Designing a minibinder against a metal-sensitive transcriptional regulator

A tyrosine just short of the C-terminus marks one edge of the site on our target, a metal-sensitive transcriptional regulator from the Patescibacteria group. The surrounding helical surface mixes aliphatic, polar and charged side chains. Every structure and effect described here is predicted, and none rests on a binding measurement.

Target sequence: MCMEHSRFERHKKTIHHINRIEGQLKVLKRYITEDKPCHDIAHLTASVAESFNALKIRTLEGFVLHELTDKKTSEKKRKEKLTKIINLYK

Starting binder, 63 residues: MSVDELRERLRERSERADAKERRLAEYARRYPGDPVNQLRRANNAEAKALLDEIERILDAAES

Predicted structure:
């Protein structure tokens, strides 16, 4: 089973995604310290928020894959876990 | 929550991503080449692609 390699690759993608957000945050801080127009700051802030939304969905993918491969969990308990996970990502 | 309810919530998020892409595409017509808008479109497209992938995972798991 190569699921360990798949998890490793997903974690690498997640870390890379976080690094991209860090870069966007640095640019946003620069916009503020340079007193860029409010529209430009709001526009870049929206971009950062969209990247965090994508990150949330990336972590949801990992949770879904985990629940689908966990043979110890009954269908009822899986349903409860998925409900809790989805509520976290409202 | 059933798998069906999870699918419904994913569909809702996917519809919001599609609506956002329409707004960002309109912005791009008014301001071609705006690099922040290009970044917003890319970030939103990534969210959409991940939602599609989760749907495919659920489809593959359903018997």
């Amino acid at each position: 089973m190569c699921m360990e390699h798949s998890r490793f690759e997903r974690h690498k993608k997640t870390i890379h995604h976080i690094n991209r957000i860090e870069g966007q945050l640095k640019v946003l801080k620069r916009y503020i310290t340079e007193d860029k127009p409010c529209h430009d700051i709001a526009h870049l802030t929206a971009s950062v928020a969209e990247s965090f939304n994508a990150l949330k969905i990336r972590t949801l993918e990992g949770f879904v894959l985990h629940e689908l491969t966990d043979k110890k969990t009954s269908e009822k308990k899986r349903k409860e876990k998925l409900t809790k996970i989805i509520n976290l990502y409202k | 929550m059933s798998v069906d309810e999870l699918r419904e919530r994913l569909r809702e998020r996917s519809e919001r991503a599609d609506a956002k892409e329409r707004r960002l595409a309109e912005y791009a017509r008014r301001y071609p080449g705006d690099p922040v808008n290009q970044l917003r479109r890319a970030n939103n497209a990534e969210a959409k692609a991940l939602l599609d992938e989760i749907e495919r995972i659920l489809d593959a798991a359903e018997s």

The binder's second helix makes most of the contacts, running from target H43 to L68, while its first helix reaches target I86 and Y89. Each trial mutates the working design, the best one so far.

1. E46Q, in the second helix, is predicted to impair binding. Binder E46 rests against target A54 and forms salt bridges with R20 and R58. Glutamine has a similar shape but no charge, so losing those bridges is the likely cause, although the mutant cannot be placed reliably.

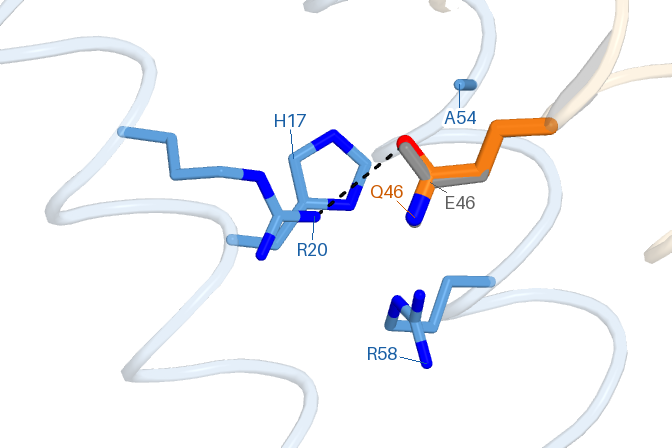
E46Q, with the old side chain in gray, the new one in orange, and target H17, R20, A54 and R58 in blue. The close-ups each come from a single predicted structure, whose polar contacts are dashed; the text follows the consensus of the predictions, so the two can differ.

2. L39D leaves predicted binding about the same. The leucine lies against target Q24 and S47, whereas aspartate only grazes S47, and binder N43 shifts a hydrogen bond from target S47 to S51. The leucine's packing seems to matter little, and the mutation is not kept.

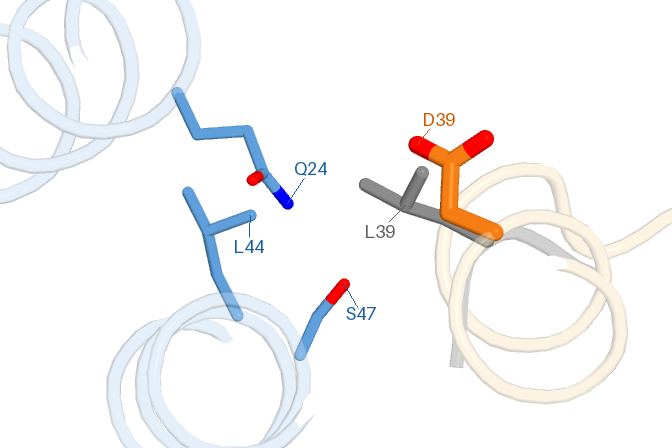
L39D beside target Q24, L44 and S47.

3. With N43H and L50Q, the design is predicted to bind far worse. Binder N43 hydrogen-bonds to the side chain and backbone of target S47, and binder L50 covers target I57 and R58. Either set of contacts could suffer, but the modelled complex is uncertain and the two effects cannot be separated.

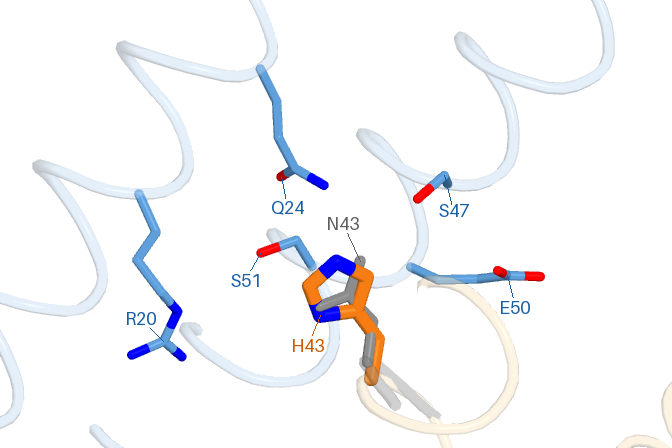
N43H among target R20, Q24, S47, E50 and S51.

4. V36F, early in the second helix, is predicted to worsen binding. Phenylalanine keeps the valine's contacts with target H43 and L44 and reaches Y31 and D40 as well. Target H43 gains a hydrogen bond from binder Y27 but loses its hydrogen bond and packing with binder R40, which may outweigh the added surface.

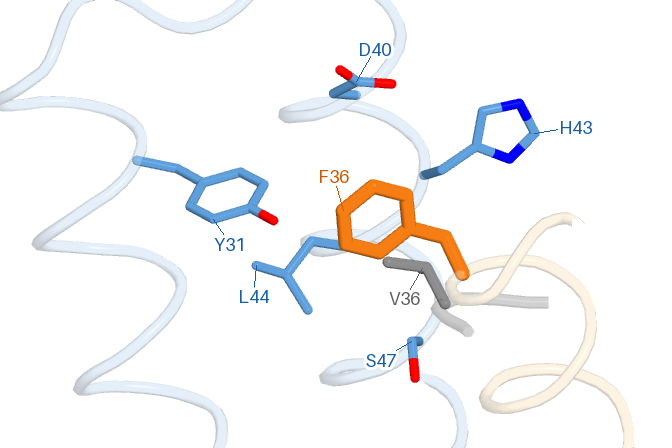
V36F with target Y31, D40, H43 and L44.

5. N43L is predicted to impair binding severely. Leucine is close to asparagine in size, but its side chain cannot hydrogen-bond to target S47. No dependable model of the complex emerges, so the importance of those bonds is an inference.

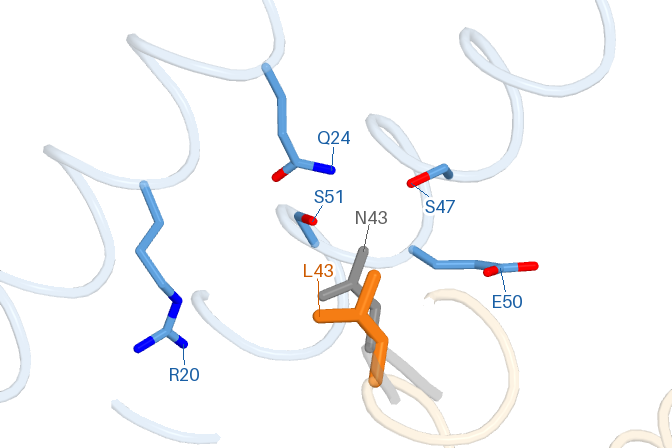
N43L near target S47, E50 and S51.

6. S2F and I57M together make no appreciable difference to predicted binding. At the binder's N-terminal end, phenylalanine turns a glancing contact with target K79 into packing on K79 and L82. Methionine meets target E61 and L65, as isoleucine did. Neither mutation is carried forward.

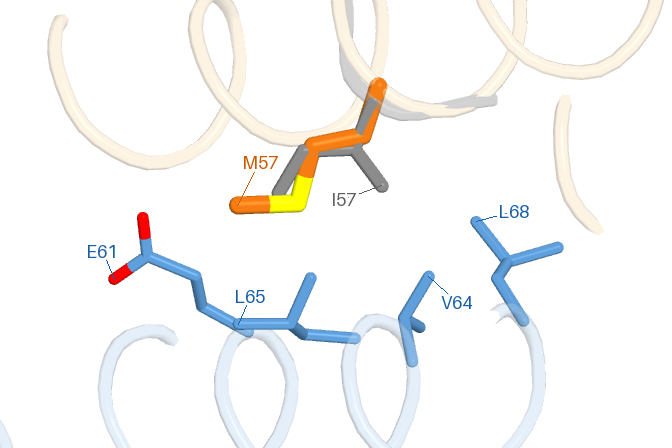
I57M facing target E61, V64, L65 and L68.

7. The pair Y27W and L39V is predicted to bind worse. Binder Y27, in the first helix, leans on target H43, and binder L39 on target Q24 and S47. Since aspartate is tolerated at position 39, the bulkier tryptophan is a suspect, but it is not tried alone and the mutant's placement is unreliable.

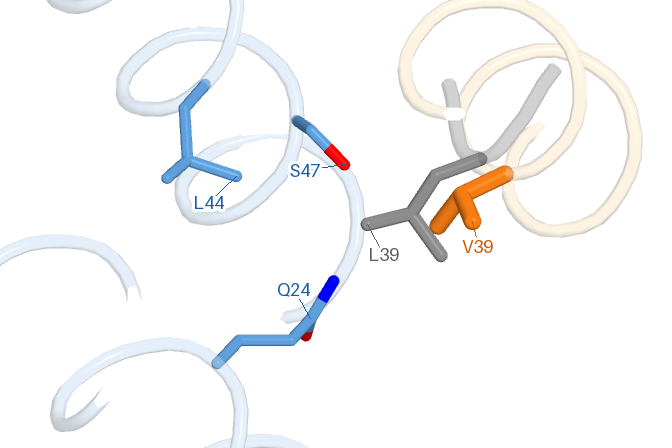
L39V alongside target Q24, L44 and S47.

8. L50H is predicted to improve binding. Histidine preserves the leucine's packing on target I57 and R58 and adds a hydrogen bond to E61. A ring with polar nitrogens plausibly suits this boundary between hydrophobic and charged surface. Binder R9 also comes close to the like-charged target K90. This becomes the working design.

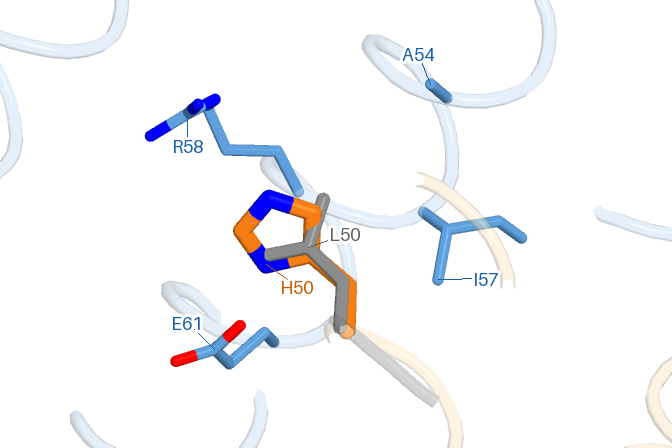
L50H with target A54, I57, R58 and E61.

9. Combining N37T with I54V is predicted to impair binding. Threonine hydrogen-bonds to target H43, where asparagine simply packed, and binder D34 bonds to it too. The shorter valine still touches target L60 and E61 but no longer reaches V64. That lost hydrophobic contact may be the cost, though neither mutation is isolated.

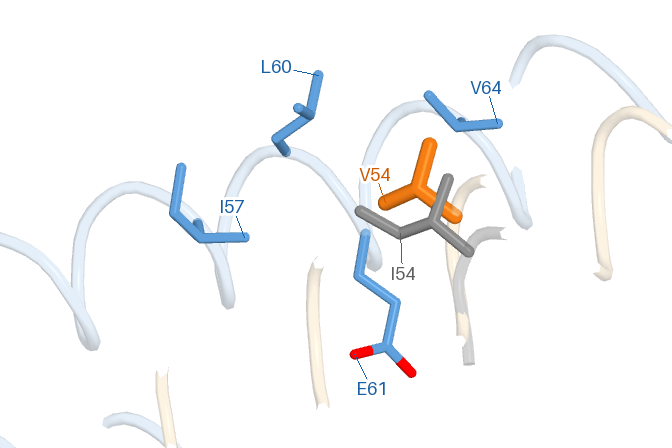
I54V opposite target I57, L60, E61 and V64.

10. N43L, now in the design carrying H50, is again predicted to bind far worse. The side chain that hydrogen-bonds to target S47 is gone, and the binder's position is once more uncertain. The gain at position 50 evidently cannot compensate.

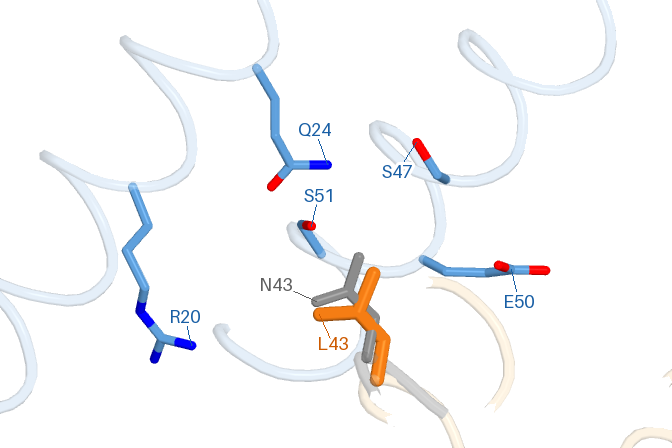
N43L amid target R20, Q24, S47, E50 and S51.

11. E46R with H50N is predicted to impair binding greatly. Arginine puts a positive charge where glutamate paired with target R20 and R58, while asparagine removes the ring that packed on target I57 and R58 and bonded to E61. Repulsion and lost packing are both plausible, and there is no trustworthy structure to distinguish them.

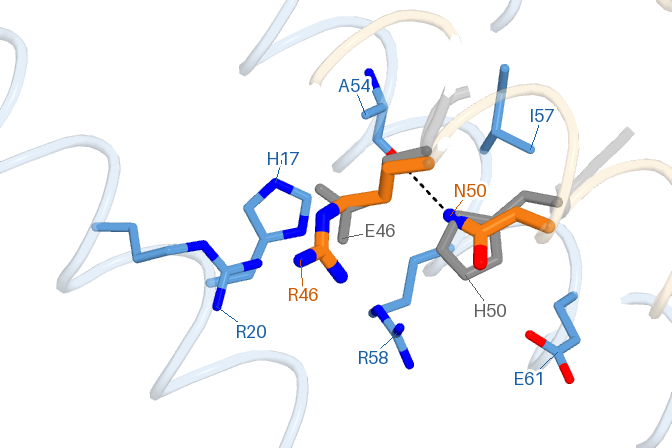
E46R and H50N with target R20, I57, R58 and E61.

12. R13W, in the first helix, is predicted to bind better. Arginine hydrogen-bonds to the backbone of target Y89 but sits near the positive K56. Tryptophan gives up that bond and packs against target L60 and Y89, probably benefiting from both hydrophobic burial and reduced repulsion. Binder S2 replaces M1 against target T83, and binder E5 meets target I86. The working design takes on W13.

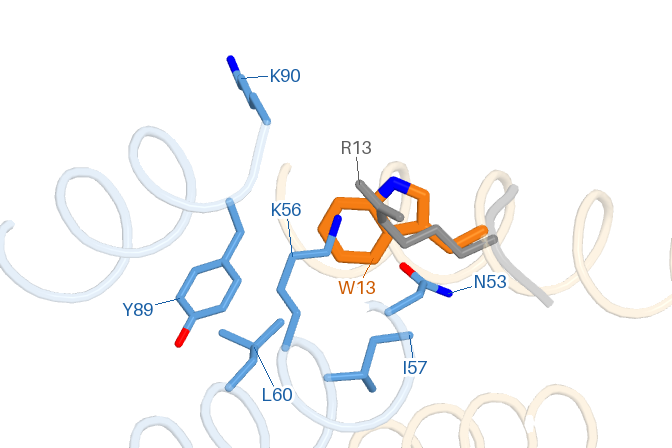
R13W beside target K56, I57, L60 and Y89.

13. Together, L51M and E53N are predicted to improve binding. Methionine lies on target I57 as leucine did, and binder W13 now touches that residue too. Asparagine replaces a negative charge near target E61 with a hydrogen bond to it. That is an attractive explanation, but the credit belongs to the pair, and both are kept.

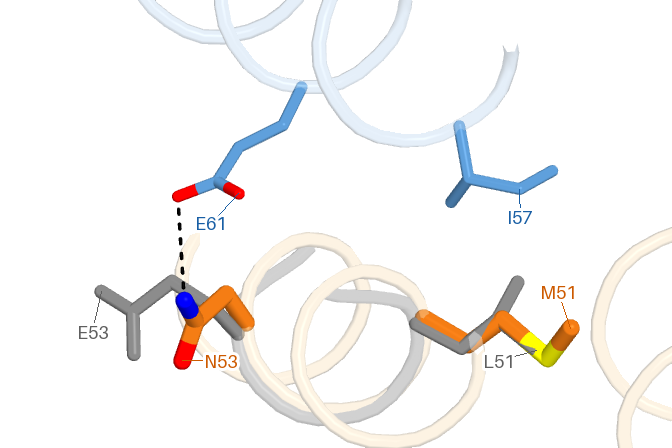
L51M and E53N next to target I57 and E61.

14. Predicted binding is essentially unchanged by V3R. Valine only brushes target L82, while arginine forms a salt bridge with target E75. Such a peripheral pair may gain little over contact with water, and the working design retains V3.

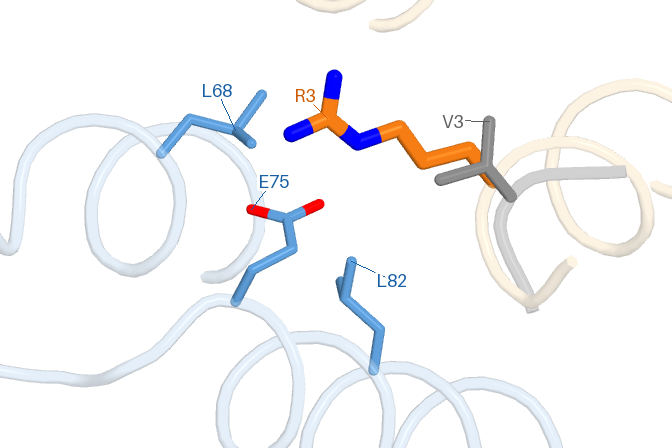
V3R near target L68, E75 and L82.

15. With R9L and K20L, both in the first helix, the design is predicted to bind better. Binder L9 packs against target K90, where arginine brought like charges together. Binder L20 stays against target E50 but gives up the lysine's salt bridge. Binder L6 and W13 gain contacts with target V64 and K56 respectively, and binder R40 stops packing on target H43. Relief of repulsion may contribute, though the individual effects are unknown. Both mutations are carried forward.

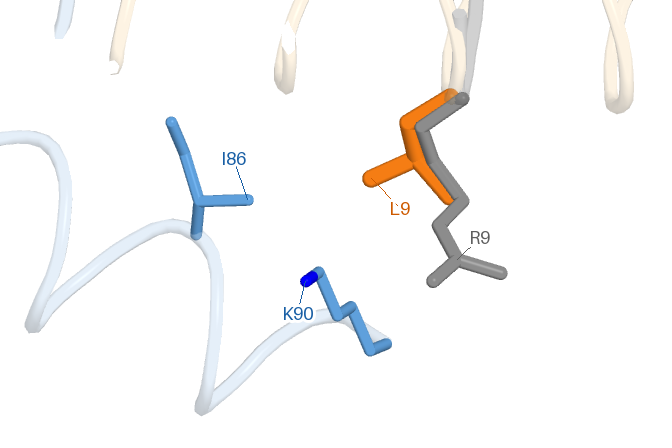
R9L with target I86 and K90.

16. L6I plus L39Y is predicted to bind about as well as the working design. Isoleucine holds target I86 but loses V64, and tyrosine leaves target Q24 and only skims S47. Binder D34 gains a hydrogen bond to target H43, while binder S2 parts from target T83. These changes may be minor or may cancel, and neither mutation is kept.

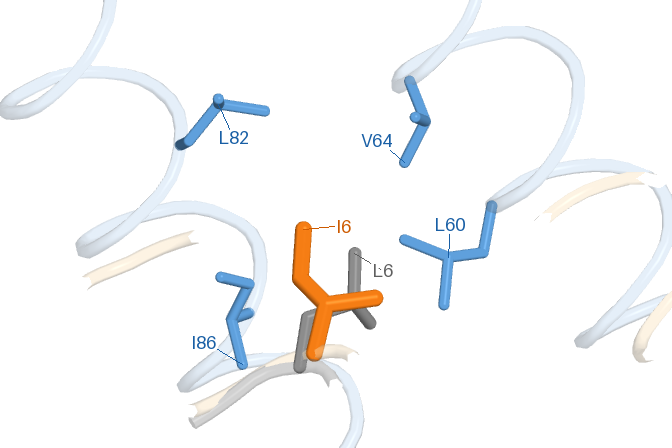
L6I among target L60, V64, L82 and I86.

The best design overall carries R9L, R13W, K20L, L50H, L51M and E53N. It is predicted to bind far better than the start, and its interface is modelled with confidence.

Final sequence: MSVDELRELLREWSERADALERRLAEYARRYPGDPVNQLRRANNAEAKAHMDNIERILDAAES

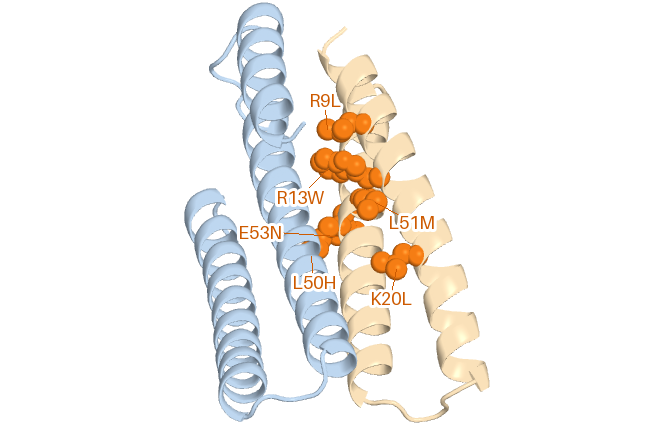
The final complex, with the target in pale blue, the binder in pale orange and the side chains that differ from the start as orange spheres.

The predictions favor a polar center on the binder's second helix: N43 hydrogen-bonding to target S47, an acidic E46 paired with target R20 and R58, and probably R40 engaging target H43 and E50. Near target E61, they favor a histidine at binder position 50 that both packs and hydrogen-bonds, along with the combination of M51 and an uncharged N53. Binder I54 appears to need its full length to reach target V64. On the first helix, they favor a large aromatic at position 13 against target L60 and Y89, and leucines at 9 and 20, taken as a pair.

The changes to avoid are a hydrophobic replacement for binder N43, loss of the negative charge at 46 and aromatic bulk at 36. Like charges facing target K56, E61 or K90 also seem best removed. Extra contacts from binder positions 2 and 3 bring no evident predicted gain, and position 39 appears fairly tolerant.